# Shaping a nanobody against dynein light chain

The target is dynein light chain from Clupeocephala: MAETVDGKKEDADYKRVQSFPLIRHTDMPEEMRVETMELCVTACEKFASNNESAAKMIKESMDKKFGSSWHVVIGEGFGFEVSHEVKNLLYMFFGGSLAVCVWKCS

The starting binder is a nanobody (VHH): QLQLQESGPGLVKPSETLSLTCTVSGGSINSPGYFWGWIRQPPGKGLEWIGHIRHTGSARYEPSLENRVTISVDTSKNQFSLKLSSVTAADTAVYYCARINYYGDIDHRGQGTLVTVSS

A model of the two together, with the target as the first chain:
Amino acid sequence: MAETVDGKKEDADYKRVQSFPLIRHTDMPEEMRVETMELCVTACEKFASNNESAAKMIKESMDKKFGSSWHVVIGEGFGFEVSHEVKNLLYMFFGGSLAVCVWKCS
Amino acid sequence: QLQLQESGPGLVKPSETLSLTCTVSGGSINSPGYFWGWIRQPPGKGLEWIGHIRHTGSARYEPSLENRVTISVDTSKNQFSLKLSSVTAADTAVYYCARINYYGDIDHRGQGTLVTVSS
């Protein structure tokens, strides 16, 4: 009844979501996706009070690893709509409210 | 095969510090791409996330426990640990250590260890 791993719904699931990166939308292949998430989390942790520096780190690393040109937006409470190369978009949340959007478009 | 094993005292007195260690074997705690977490299940209740740590040393904690909890990693011993201070009877639970992927799913969990807070 309340003993299943999935039975941790209300408080634990809510707080767990805020404490983990949460993919909102991506079309990246799995390996690329995991690498991109690791980079985004690392950048946001390193530059916790400076979204511009975090975004610059992400863009530069993605350009080196996967070819140019990558674009990065980090912030709260924004909507977005972009054209992007197929399989080259990742949109995730970090720390509950911080949105990170990464995409490739030449 | 990756295995996680909890160790530590099963009985802790009120107001003292609960201290547990998770030993990881069959894999490296230094590998990127995972969170190393502590979860507990109080009697008759669901699982509660306590917190987790990344290989970088970056930790996050459940907000209601944040002022009493510390999670640490010791890469040389391939271990991570939990310290929960100022315990009360409400902290009695089965404690599990876990490897958690970037989607928040537990892909490996220890067998759990019962910690009882009692005089």

Numbering runs sequentially along each chain and follows no antibody scheme. All structures here are computed rather than measured, so every effect on binding is a prediction.

The site has two main parts. One is a helical face of the target, where acidic E30, E38 and E45 and polar R33 and T42 surround hydrophobic V34, M37 and V41. The other is the target's stretch from E10 to P21, which includes the rings of Y14, F20 and P21. All three binder CDRs reach the helical face, while binder F35, W49, H52 and I100 gather around target F20. The starting design is the current lead until a mutant outranks it.

## The CDR3 tip

The first mutant, Y103W, replaces a tyrosine that hydrogen-bonds to target E30 and R33 and leans on the latter. It ranks worse. The binder shifts, and tryptophan rests on target I23 instead. Its larger ring probably cannot make up for the lost hydrogen bonds.

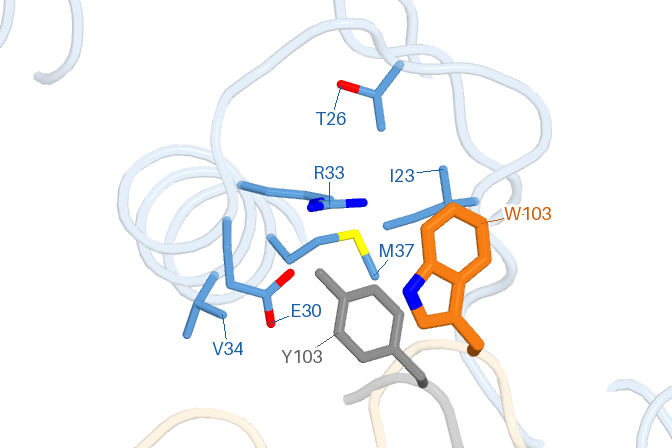
Y103W is shown near target I23, E30 and R33, with the old side chain gray, the new one orange and target residues blue. Only one of the repeated predictions is pictured each time, with dashes for its possible hydrogen bonds; the text goes by what most predictions agree on, which may be fewer bonds.

Y102W/Y103L changes that tyrosine and its neighbor Y102, which covers target P21, M37, E38 and V41 and hydrogen-bonds to E38. The pair ranks worse. The model cannot place this binder reliably, so contacts offer no explanation.

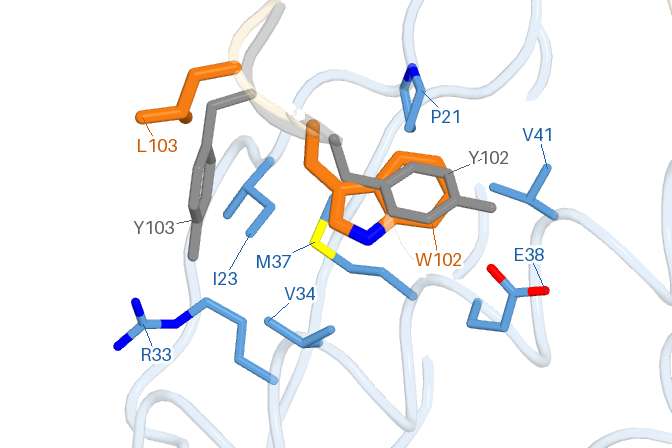
Y102W/Y103L is shown with target P21, R33, M37, E38 and V41.

## CDR1, CDR2 and the helical face

F35Y/H55R alters a phenylalanine lying against target F20 and P21 and a histidine hydrogen-bonded to target E38. This mutant ranks better and becomes the current lead. In a shifted pose, Y35 keeps the contact with target F20, and R55 forms a salt bridge with target E38. Pairing a full positive charge with that acid is a plausible benefit, although the two substitutions are not separated here.

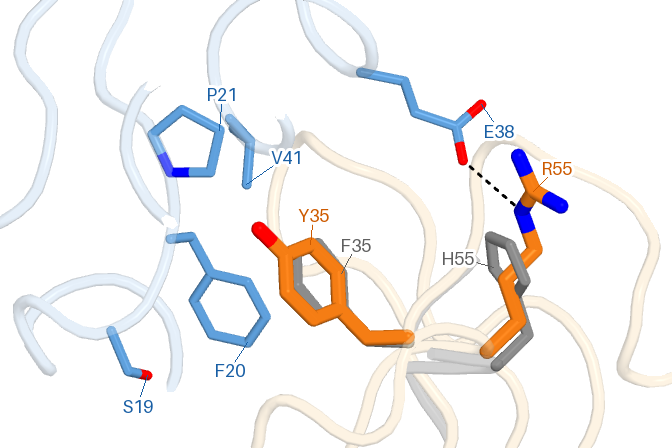
F35Y/H55R appears beside target F20, P21 and E38.

Y103W is now made in this lead, again removing the tyrosine bonded to target E30 and R33. It ranks far worse. Tryptophan lies against target I23 and R33 but makes neither hydrogen bond, suggesting that bulk is a poor replacement for a well-placed hydroxyl.

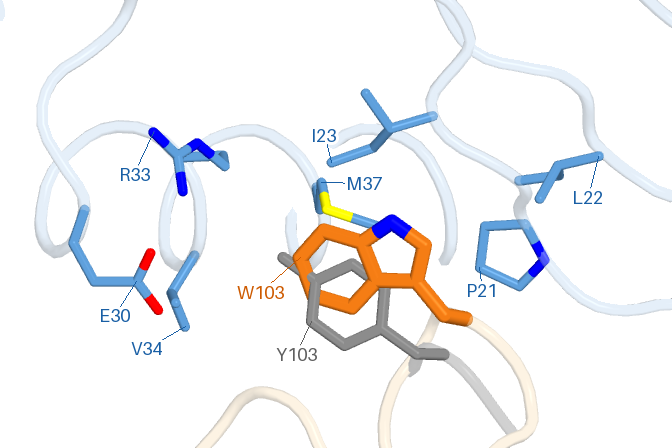
Y103W is drawn among target I23, E30, R33 and M37.

R55S shortens the arginine paired with target E38, and the result ranks worse. Serine finds no lasting partner, and binder Y102 loses touch with target V41. This single substitution supports a role for R55, probably through its reach and charge.

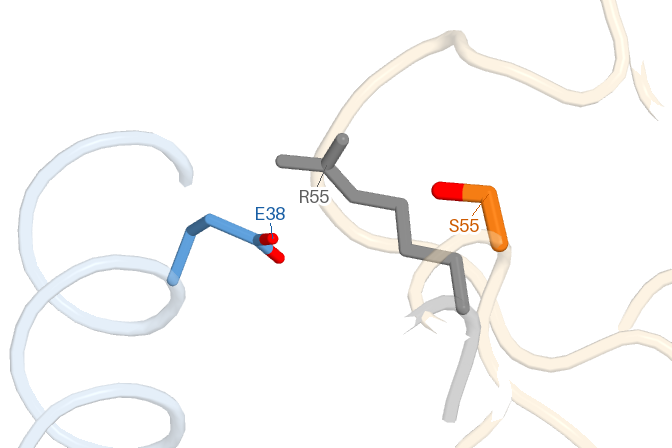
R55S is shown with target E38.

## CDR3 and its neighbors

R54H/I100L/Y102N spans both parts of the site. R54 touches target V41, hydrogen-bonds to T42 and pairs with E45; binder I100 meets target F20; and binder Y102 covers the patch around target M37. The mutant ranks far worse, and no dependable pose emerges. Losing a charge pair while putting a small polar group over a hydrophobic patch could both be costly.

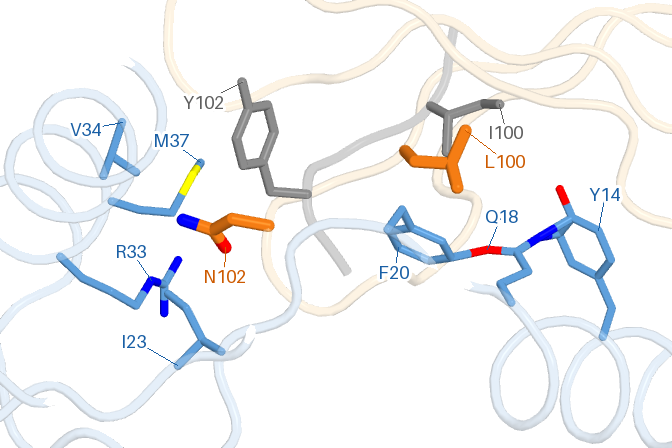
Y102N and I100L are shown with target Y14, F20, V34 and M37.

Y35F/Y103W restores the original residue beside target F20 and replaces the tyrosine bonded to target E30 and R33. It ranks worse than the current lead. F35 regains target P21, while W103 settles on target V34 without those hydrogen bonds. The drop is milder than for Y103W alone in this lead, hinting that the hydroxyl of Y35 is no advantage in this setting.

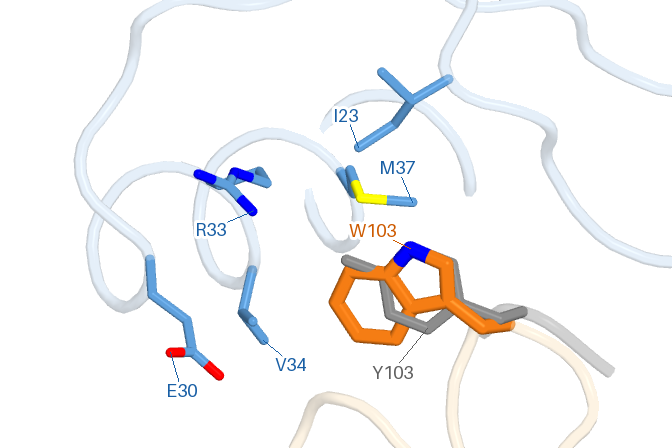
Y103W appears with target E30, R33 and V34.

Y103E puts an acid in place of the same hydrogen-bonding tyrosine. This also ranks worse. Glutamate only grazes target R33; it may be too short to pair well, and nearby target E30 may repel it.

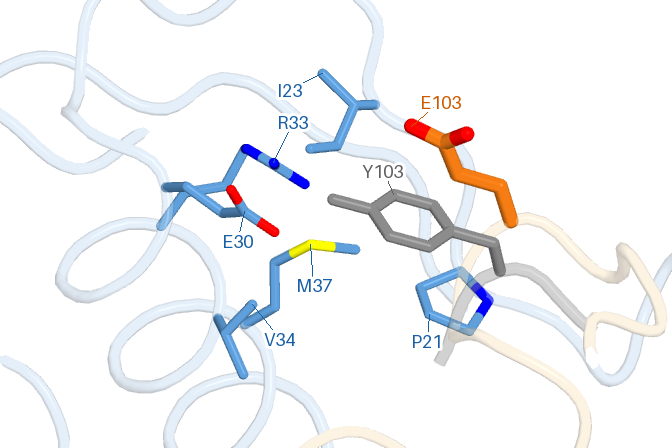
Y103E is drawn near target E30, R33 and M37.

G33E/R55G/N101F changes a glycine whose backbone bonds to target E38, the arginine paired with that acid, and an asparagine at the edge of target F20. The combination ranks far worse. Its placement is uncertain, but adding negative charge and removing positive charge near target E38 is likely unfavorable.

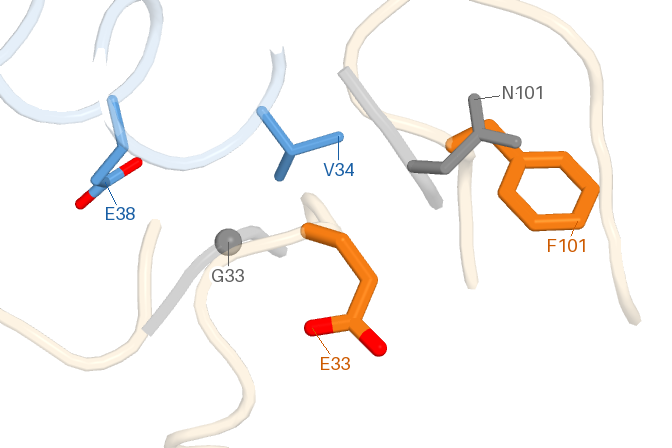
G33E and N101F are shown with target V34 and E38.

## CDR2 and the center of the site

R54K/R60I/Y102L replaces the arginine spanning target V41, T42 and E45, the arginine resting on target S19, and the tyrosine over target M37. It ranks far worse. The binder moves, with I60 on target V17 and Q18 and L102 on target V34, M37 and E38. K54 keeps only the salt bridge to target E45, and binder S58 and Y103 each lose a hydrogen bond. Lysine may be unable to serve several partners as arginine's broad head does, though the cause is not isolated.

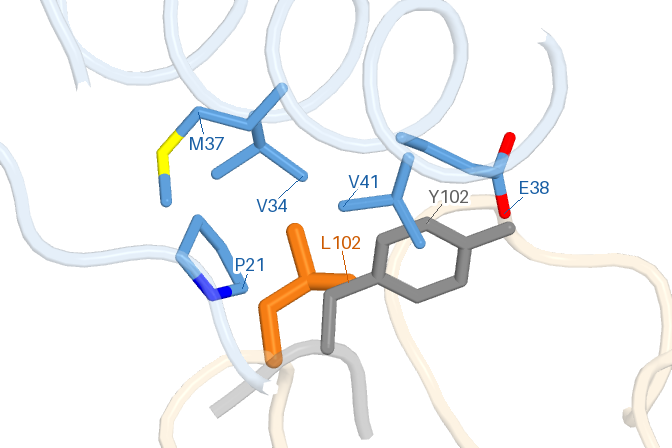
Y102L is shown against target V34, M37 and E38.

R54H/S58R/Y102F changes the same R54 and Y102, along with a serine hydrogen-bonded to target E45. The mutant ranks worse. In an altered pose, F102 preserves the tyrosine's packing, H54 bonds to target E38 and touches V41 and T42, and R58 takes over the salt bridge to target E45. Binder Y103 loses its bond to target R33, but with so much retained, the contacts do not clearly explain the result.

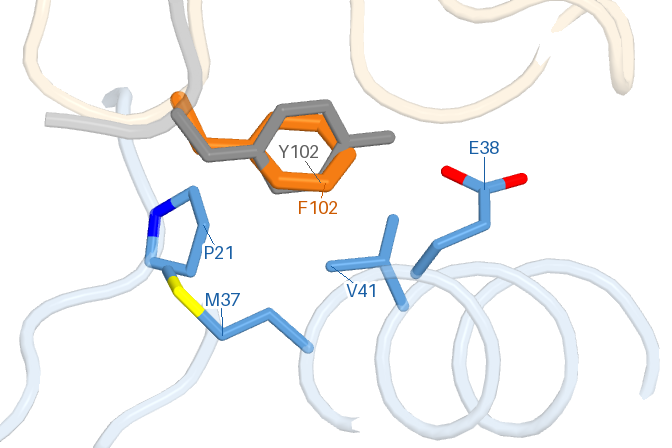
Y102F is drawn with target P21, M37, E38 and V41.

In H52W/R55N/R60Q, the outgoing residues contact target F20, E38 and S19, respectively. This set ranks worse. W52 covers target F20 and P21, and Q60 bonds to target S19, but N55 has no stable partner. As the binder shifts, R54 loses its bond to target T42, and Y102 leaves target P21 and V41. As with R55S, the missing salt bridge may contribute.

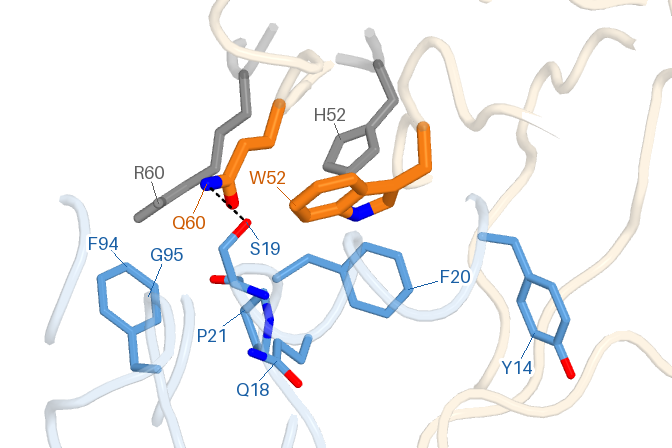
H52W and R60Q appear beside target S19, F20 and P21.

Y35M/H52V/Y102V removes two rings touching target F20 and the ring over target M37. It ranks far worse. M35 and V52 still reach target F20, but the pose changes and binder I100 no longer does. V102 touches target I23 and M37, with a backbone hydrogen bond to I23. The smaller side chains probably fill the center of the site less well.

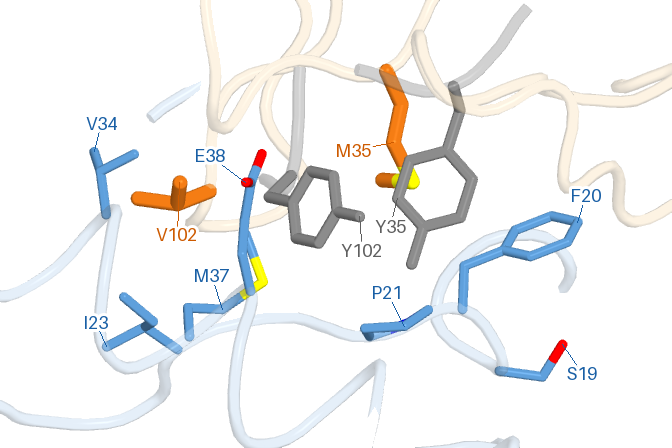
Y102V and Y35M are shown with target F20, I23 and M37.

Y102L alone replaces the tyrosine lying on target P21, M37, E38 and V41. It ranks better and is carried forward in the current lead. Leucine trades target V41 for V34 and keeps the rest, while binder Y103 gains packing on target M37 and binder R54 on target E45. Leucine seems to fit this hydrophobic patch well, which points to the other substitutions, or the combination, as the problem in R54K/R60I/Y102L.

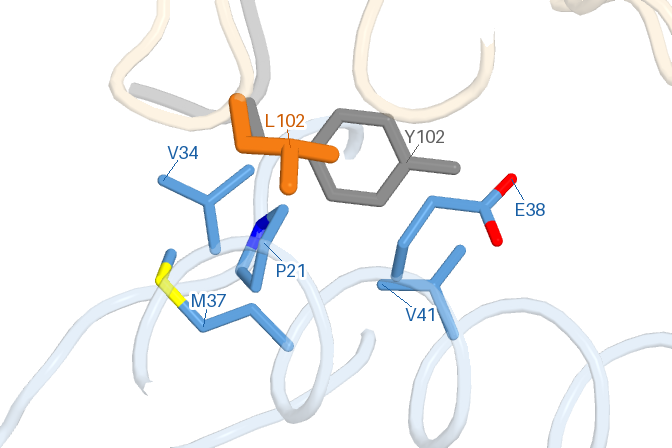
Y102L is drawn among target P21, V34, M37 and E38.

## Target E45 and the stretch from Y14 to F20

S58R/R60Y/G104A changes the serine bonded to target E45, the arginine on target S19 and a glycine that just brushes target F20. The mutant ranks better and becomes the current lead. The binder repositions: R58 lies against target E45, and Y60 hydrogen-bonds to that acid while covering target V17 and S19. A104 touches target K15 and F20 and bonds through its backbone to target Y14, and framework W49 gains target Y14 and V17. Broader packing along this stretch probably helps, but no single substitution can take the credit.

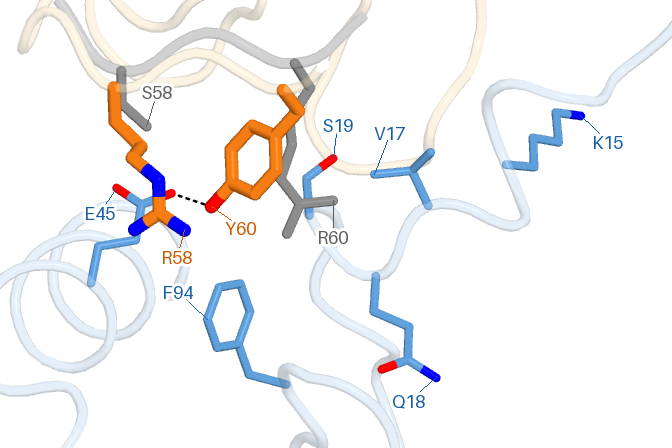
R60Y and S58R are shown with target V17, S19 and E45.

T56D/Y60V replaces a threonine on the fringe of target T42 and E45 and the tyrosine linking target V17 and S19 to E45. It ranks worse. D56 makes no consistent contact, and V60 meets target K15 in a shifted pose that takes binder W49 off target Y14 and V17. A new salt bridge between binder E66 and target K15 apparently does not compensate. Valine lacks tyrosine's reach and hydroxyl, and aspartate may be repelled by the acidic helix.

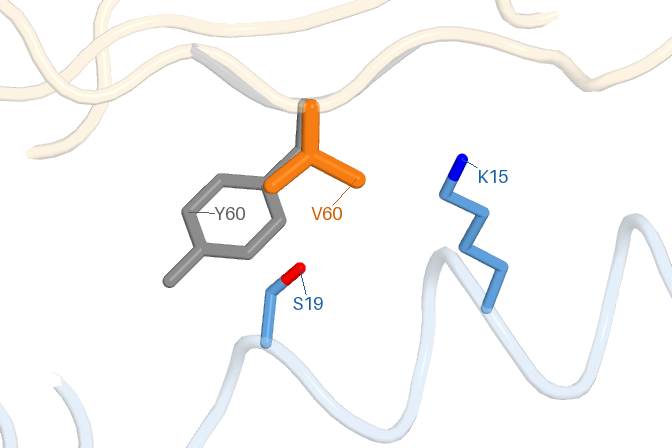
Y60V is shown near target K15 and S19, with the old binder laid onto the new pose.

R54S/R58H/Y60N changes three residues that meet target E45, including R54, which in this lead also pairs with target E38. The result ranks far worse. No trustworthy pose is found, though removing two positive charges and an aromatic ring here would be expected to weaken binding.

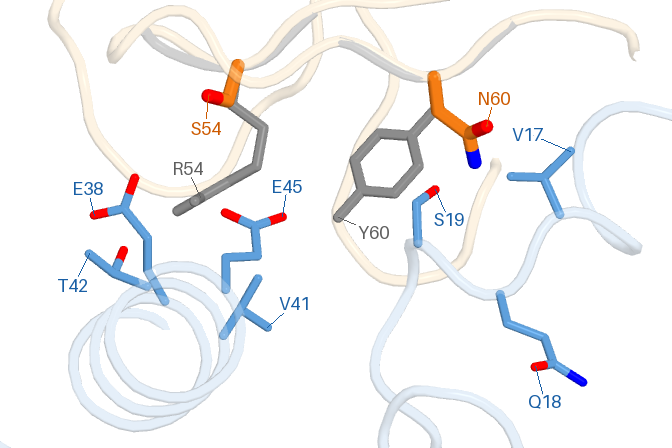
R54S and Y60N are shown near target V17, S19, E38 and E45, with the mutant laid onto the earlier design's pose.

## The whole interface

The best design overall carries F35Y/H55R/S58R/R60Y/Y102L/G104A. It ranks far better than the start, and its interface is predicted with confidence.

Its sequence is: QLQLQESGPGLVKPSETLSLTCTVSGGSINSPGYYWGWIRQPPGKGLEWIGHIRRTGRAYYEPSLENRVTISVDTSKNQFSLKLSSVTAADTAVYYCARINLYADIDHRGQGTLVTVSS

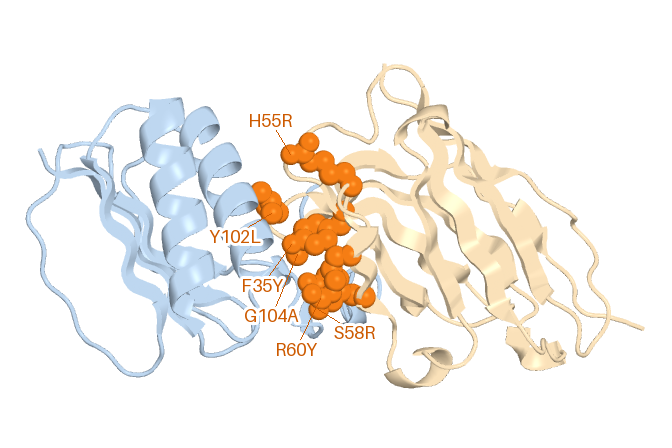
The final complex shows the target in pale blue, the binder in pale orange, and side chains that differ from the start as orange spheres.

The predictions favor long, positive side chains facing the target's acidic helix. Binder R54 pairs with target E38 and E45, and binder R55 adds a bridge to E38. Over target P21, V34 and M37, binder position 102 does better with leucine than tyrosine. Position 103 prefers tyrosine to tryptophan or glutamate, although in the final model it packs on target M37 without its earlier hydrogen bonds.

Along the target's stretch from Y14 to F20, the predictions favor rings and hydrophobic packing from binder Y35, W49, H52, I100 and A104, with Y60 reaching across to target E45. Support for these comes from modeled contacts and grouped substitutions, so their individual roles are less certain. The changes to avoid are shortening R55 and replacing Y103 and, on the evidence of combined mutants, replacing R54, adding acids near target E38 or E45, and shrinking Y60 or the rings around target F20.